Mutational series of a minibinder against a Thoeris anti-defense 2-like protein

The binder covers a mixed surface on its target, a bacterial Thoeris anti-defense 2-like domain-containing protein. Strands present a hydrophobic patch of phenylalanines and isoleucines bordered by an arginine, a short helix offers an aspartate, and the glycine-rich loop after it supplies backbone groups, tyrosines and glutamates.

Target sequence: MNFGEALECLKAGKRVSRTGWNGKNQFIFLIKGTDLQGTLGYGYGEYLGEPTIVDVLAIKTTSNQIQIGWIASQTDMLSEDWEVVE

Starting binder sequence: SSEEERERLRQKIIRKFRELRRLARELRRTRDIERVRELIKKGRKVVKEIKELLKEYERKFPEYANSVMVGAQNAANNWRQTEKIAEEWIEAQ

Backbone model:
């Protein structure tokens, strides 16, 4: 599927990967801002007003790390080898 | 429906995050040793409840669990830091 279709899957809560990533242990997923909002640490909302946490993309890497804030490259956005990973 | 059940369970978890944060705020404002100990116990219970709800969520909806799992990890980590500071304060009294 193309990147637009992959984005719709991500918004639906699904995980996506590119076929070219060797990708059964690496995928992109959406973190819902509301899943993080109530977990804000000390100082948020106590001094400066609580910021709204917006949705963000993340990558689960092949080394079992989560990198919050994944940014698609031009190549990723133009690729058509996106797939849902279960 | 399965989607409705998933969302209901997700909301239960999010409410626990908010409860844990509320306890943390109260703990930071409290200077009564016995109240501090009580709040530590309450927070530990809420962390356990979050872990149990997350296990159920992961079992039923494994492909959707990554987002709320990040939230749960963050909530538990922030509570652990709050708890450590409170225990050090008790020891210093």
């Amino acid at each position: 599927m193309n990147f637009g279709e992959a984005l719709e899957c991500l918004k639906a809560g699904k995980r996506v990967s590119r076929t070219g990533w060797n990708g059964k242990n690496q995928f992109i997923f959406l973190i819902k801002g509301t899943d993080l909002q109530g977990t804000l640490g000390y100082g948020y909302g106590e001094y400066l007003g609580e910021p709204t946490i917006v949705d963000v993309l993340a990558i689960k890497t092949t080394s079992n790390q989560i990198q919050i804030g994944w940014i698609a490259s031009q190549t990723d956005m133009l690729s058509e080898d996106w797939e849902v990973v279960e | 429906s399965s989607e409705e059940e998933r969302e209901r369970l997700r909301q239960k978890i999010i409410r626990k995050f908010r409860e844990l944060r509320r306890l943390a705020r109260e703990l930071r404002r409290t200077r009564d040793i016995e109240r501090v100990r009580e709040l530590i116990k309450k927070g530990r219970k809420v962390v356990k409840e979050i872990k149990e709800l997350l296990k159920e969520y992961e079992r039923k909806f494994p492909e959707y669990a990554n987002s709320v799992m990040v939230g749960a990890q963050n909530a538990a980590n922030n509570w652990r830091q709050t708890e450590k500071i409170a225990e050090e304060w008790i020891e210093a009294q």

The 93-residue binder meets this surface with helices 1 and 3. All structures are computer models, and the effects on binding are predicted from them rather than measured. Each variant is built on and compared with the template, meaning the best design so far.

With F17->S in place on helix 1, predicted binding falls. The phenylalanine lies against target G38 and T39, whereas the small, polar serine reaches only T39. Binder R21 also loses its salt bridge to target E50, and although new contacts form elsewhere, the cost may reflect this wider rearrangement. The template is unchanged.

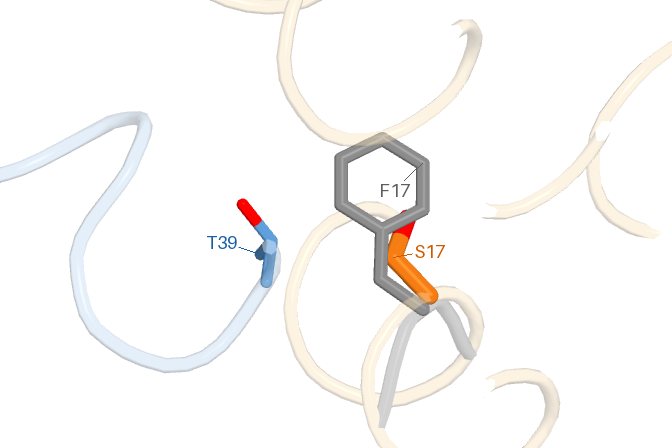
F17->S beside target T39, with the old binder laid onto the new pose, the old side chain gray, the new one orange and the target residue blue. Dashes in these pictures mark polar contacts in a single prediction; the text counts only contacts that most of the models share.

One would expect the variant combining R21->W on helix 1 and V68->H on helix 3 to bind far more weakly than the template. Binder R21 touches target L40, hydrogen-bonds to the Y44 backbone and pairs with E50, while binder V68 rests on target D35. The variant cannot be placed reliably on the target. Tryptophan cannot supply the salt bridge, but either mutation could be responsible, and neither is kept.

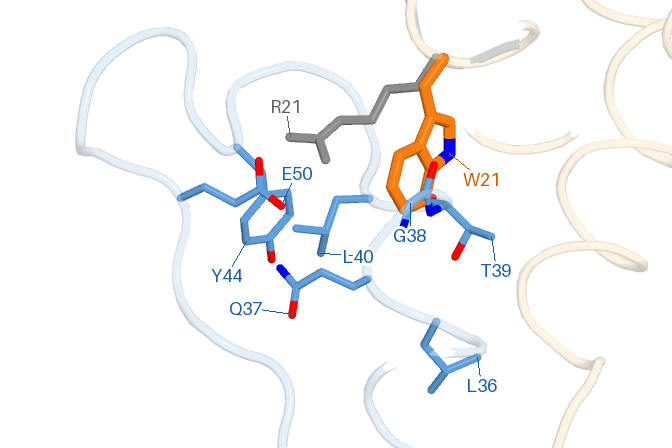
R21->W near target L40, Y44 and E50, with the variant laid onto the earlier design's pose.

Together, F17->P and R21->Y on helix 1 probably leave modelled binding about as tight as before. Both new residues settle against target T39 in a shifted pose, giving up the G38 contact and the arginine's polar bonds. On helix 3, N66 and S67 gain packing against target R15 and I31, respectively, which may compensate. The template stays.

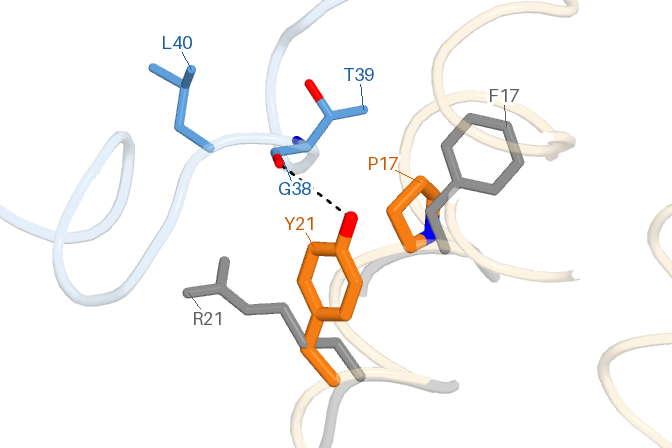
R21->Y and F17->P with target G38, T39 and L40, with the old binder laid onto the new pose.

For Y64->E on helix 3, the predicted effect on binding is strongly unfavorable. The tyrosine lies against target G13, and no dependable binding geometry emerges with glutamate. Glycine leaves its backbone accessible to a flat ring, so a flexible, charged replacement plausibly covers this spot poorly. The tyrosine is retained.

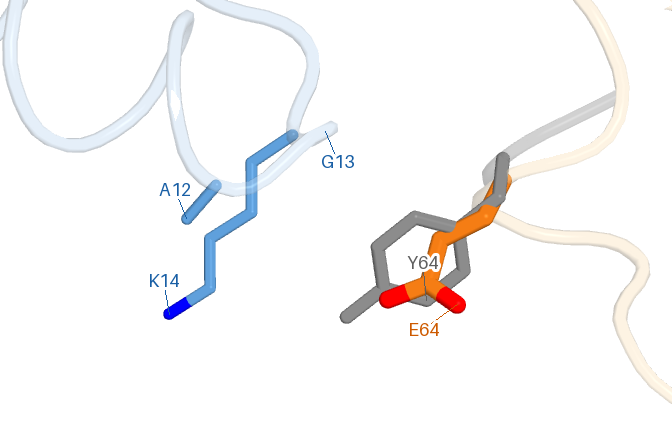
Y64->E beside target A12, G13 and K14.

With R10->P on helix 1 and V68->H on helix 3, computed binding falls steeply. In the template, R10 hydrogen-bonds to target T34 and forms a salt bridge with D35, the aspartate that binder V68 also touches. The variant's position on the target is uncertain. Proline removes the charge and may distort the helix, but its effect cannot be separated from that of the histidine. Both are dropped.

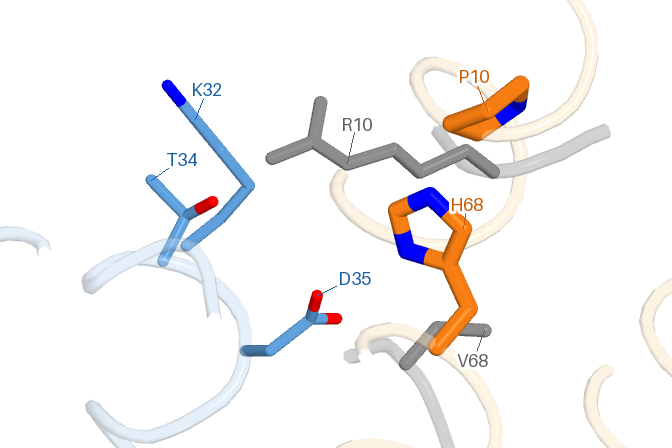
V68->H and R10->P around target K32, T34 and D35.

The variant carrying N66->W and A75->T, both on helix 3, is expected to bind about as tightly as the template. The asparagine hydrogen-bonds to target R15 and touches F27 and F29; tryptophan gives up that bond but extends to K60 and I66. Threonine only grazes target T39, where alanine packed, and binder N74 loses a hydrogen bond to the same residue. Gains and losses may cancel, and the pair is not adopted.

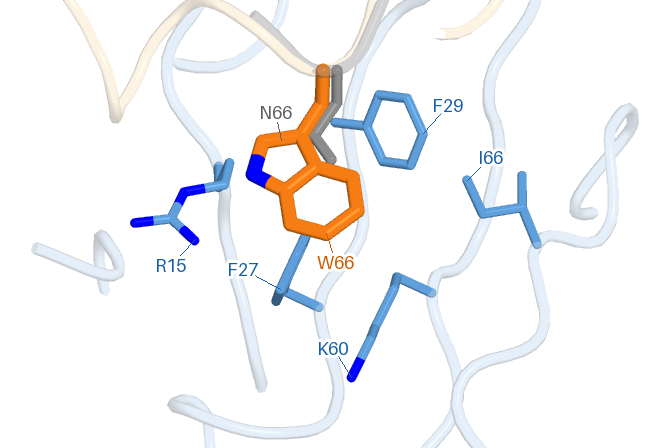
N66->W, from the double mutant, among target R15, F27, F29, K60 and I66.

On its own, N66->W is predicted to leave the binder holding the target more tightly. The indole spreads across target F27, F29 and I66 and meets R15 and K60. This broader coverage appears to outweigh the loss of the asparagine's hydrogen bond and of one from binder R21 to target Y44. The comparison also suggests that A75->T offsets the gain in the preceding variant. The N66->W design becomes the template.

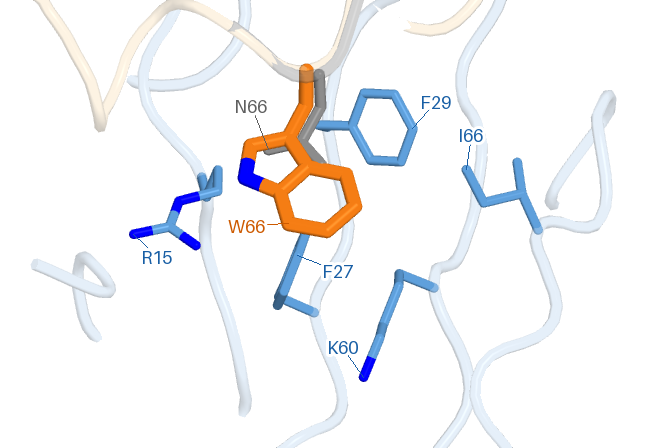
N66->W among target R15, F27, F29, K60 and I66.

For W66->A with V70->F on helix 3, the computed effect is very unfavorable for binding. Both original residues sit on the strand patch, with V70 against target F29 and I31, and the variant has no trustworthy pose. Alanine removes the large ring, while phenylalanine may crowd a site that accommodates valine. Their separate effects are unknown, and the template stands.

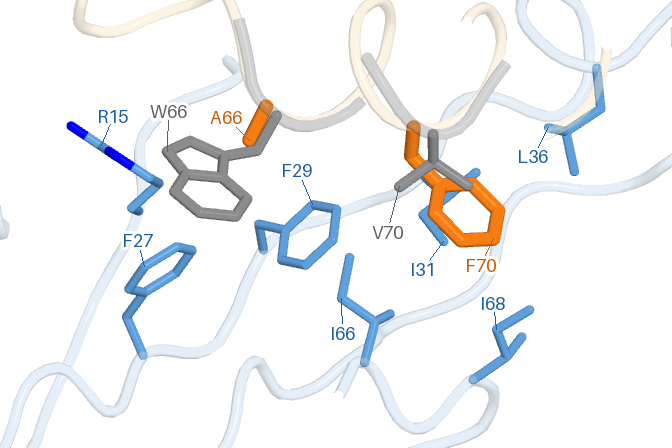
V70->F and W66->A facing target R15, F27, F29, I31 and I66.

With I14->Y and F17->R on helix 1, predicted binding drops sharply. The isoleucine scarcely reaches the target, whereas tyrosine meets target Q37. Arginine replaces packing against target G38 and T39 with hydrogen bonds to the D35 and Q37 backbone. Elsewhere, binder R25, V68 and N74 lose interactions with target E46, D35 and T39, respectively. The new bonds may not repay these losses and the cost of desolvating a charge. Neither mutation is retained.

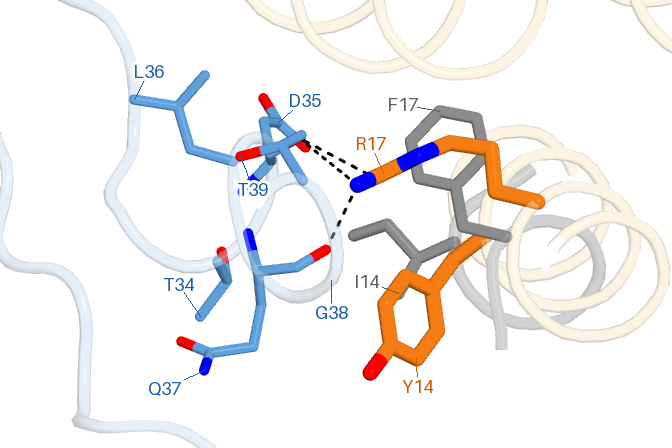
F17->R and I14->Y along target T34 through T39.

One would expect V68->H with G71->K, both on helix 3, to bind much more weakly than the template. Binder V68 contacts target D35, and binder G71 just brushes target D35, L36 and T39. No reliable complex is obtained, so crowding by the larger side chains against the target's short helix is only a possible explanation. The pair is set aside.

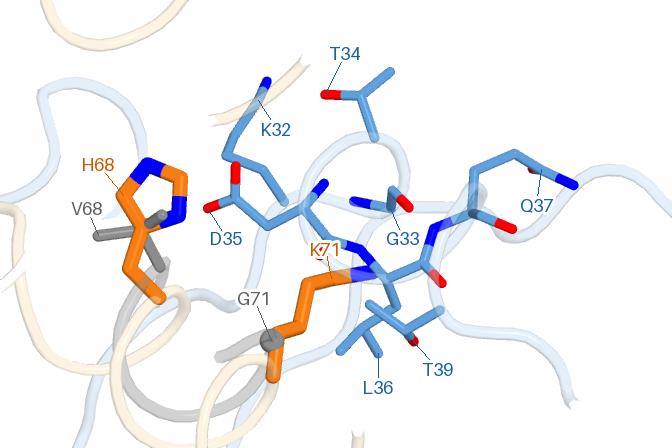
G71->K and V68->H near target D35, L36 and T39, with the variant laid onto the earlier design's pose.

R28->W on helix 1 and S67->N on helix 3 probably leave modelled binding far weaker. Tryptophan still touches target Y42 but lacks the arginine's hydrogen bond to its backbone. The serine's bonds to target D35 and the K32 backbone give way to asparagine bonds to the G13 and L30 backbone, and binder V68 also loses hold of D35. Disengagement from this aspartate may contribute, and the template is kept.

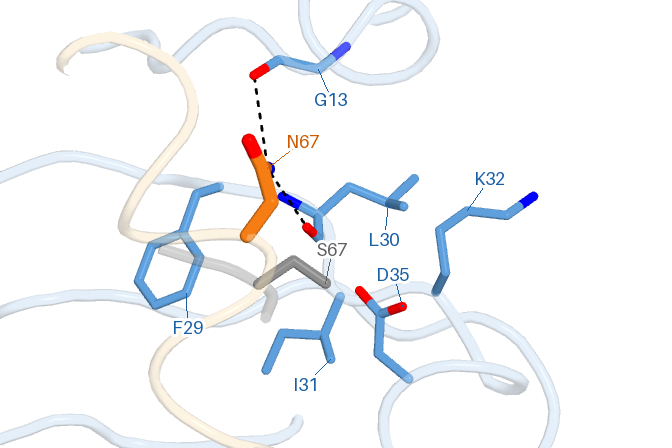
S67->N with target G13, L30, K32 and D35.

For R18->Y on helix 1 with V68->I on helix 3, the predicted effect on binding is strongly favorable. Tyrosine rests against target G38, which the arginine hardly reached. Isoleucine preserves the valine's packing and backbone hydrogen bond with target D35 while adding a little bulk. Closer filling of the interface is a reasonable inference, although neither mutation can be credited alone. Both enter the template.

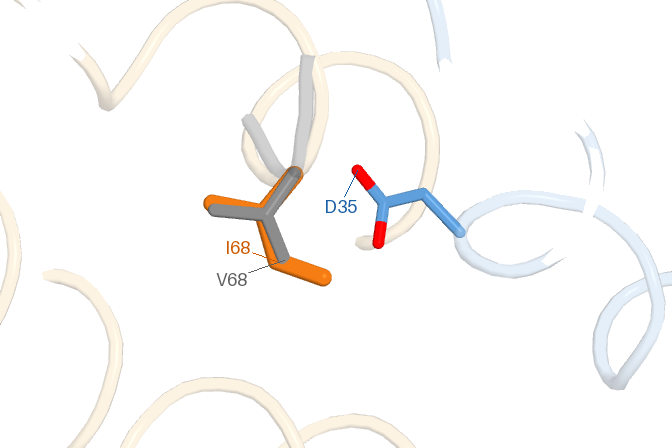
V68->I beside target D35.

With E63->S and A76->F on helix 3, computed binding rises. Position 63 stays at the rim near target G13 and R15, and the serine also skims V85 and E86. Position 76 makes no persistent target contact before or after, while binder R21 gains packing against target L40. Removing a negative charge near target E86 might help, but the contacts do not clearly explain the result. Both mutations are carried forward.

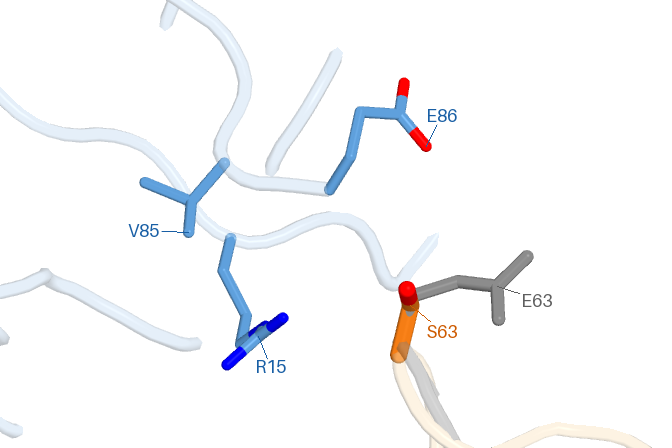
E63->S near target R15, V85 and E86.

The variant with W66->D and T82->A on helix 3 is expected to bind about as tightly as the template. Aspartate keeps contact with target F27 and F29, loses K60 and I66, and forms a salt bridge with R15. Neither residue at binder position 82 engages the target consistently. Charge pairing may therefore substitute for the ring's wider coverage. The template keeps W66 and T82.

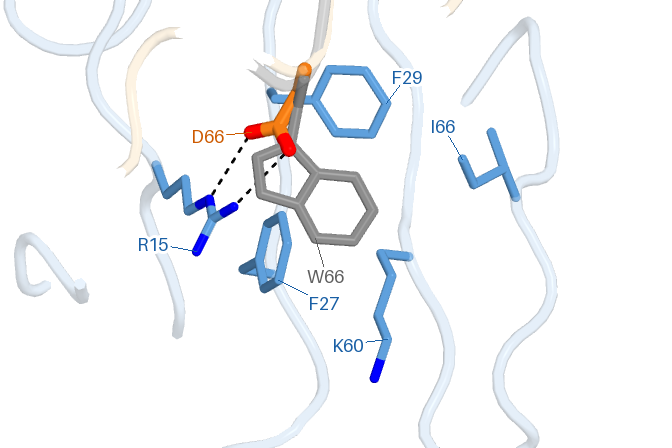
W66->D among target R15, F27, F29, K60 and I66.

W66->R and N78->R on helix 3 are predicted to leave the binder much less tightly bound. Binder R66 brings a positive charge close to target R15 and no longer reaches F27, K60 or I66. Binder R78 trades the asparagine's hydrogen bond to the target T39 backbone for contact with L40 and G41, and helix 1 contacts also rearrange. Repulsion is a plausible contributor, though it is not isolated here. Neither mutation is adopted.

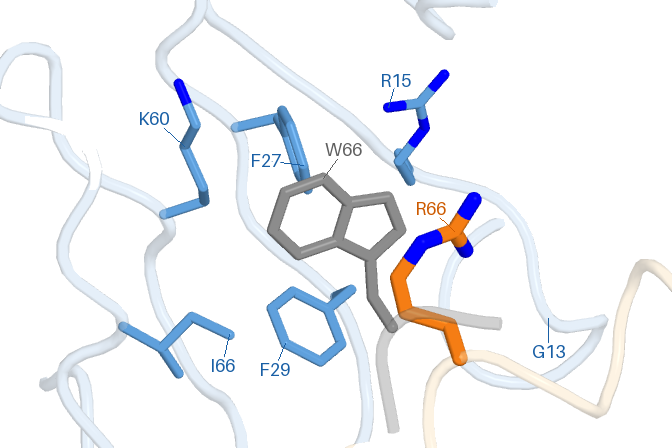
W66->R with target G13, R15, F27, F29, K60 and I66.

For R21->V on helix 1 with G71->Q on helix 3, the computed effect on binding is highly unfavorable. Valine cannot reproduce the arginine's salt bridge to target E50 or its hydrogen bonds to the L40 and Y44 backbone. Glutamine adds bulk where glycine passes close to target D35, L36 and T39. Either could matter, but no credible pose is available to distinguish them, and the template is unchanged.

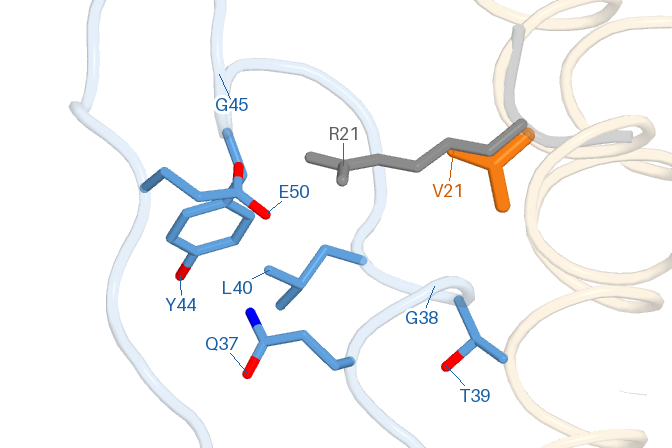
R21->V near target L40, Y44 and E50, with the variant laid onto the earlier design's pose.

The best design overall carries R18->Y, E63->S, N66->W, V68->I and A76->F. Its interface is modelled with confidence, and it is predicted to bind far better than the starting design.

Final binder sequence: SSEEERERLRQKIIRKFYELRRLARELRRTRDIERVRELIKKGRKVVKEIKELLKEYERKFPSYAWSIMVGAQNAFNNWRQTEKIAEEWIEAQ

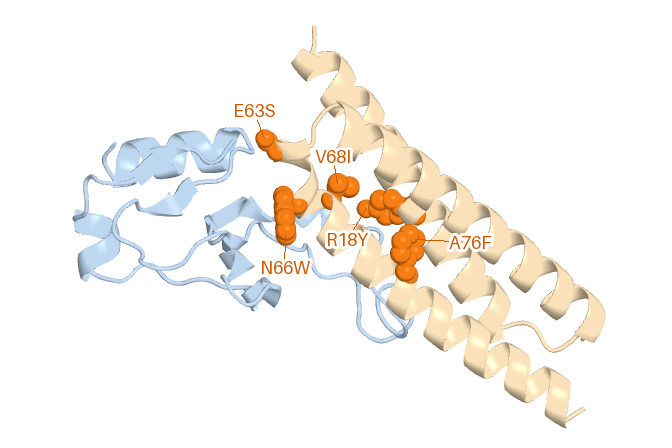
The whole final complex, with the target pale blue, the binder pale orange and the side chains that differ from the start as orange spheres.

On binder helix 3, the predictions favor an aromatic Y64 against target G13, and W66 with a compact hydrophobic V70 over the strand patch. Aspartate at 66, paired with target R15, appears to be a comparable alternative. Target D35 is held by a positive R10, a small hydrogen-bonding S67 and an aliphatic I68, while target T39 takes hydrogen bonds from binder N74 and N78 beside a small A75. On helix 1, the favored design lays the rings of F17 and Y18 around target G38 and directs R21, R25 and R28 toward target E50 and E46. Binder S63 and F76 are favored as a pair, for unclear reasons.

The predictions argue most directly against serine at binder position 17, glutamate at 64 and threonine at 75. From paired mutations only, they also discourage a positive charge at 66, histidine at 68, larger side chains at 67, 70 and 71, and changes that loosen the contacts around target D35.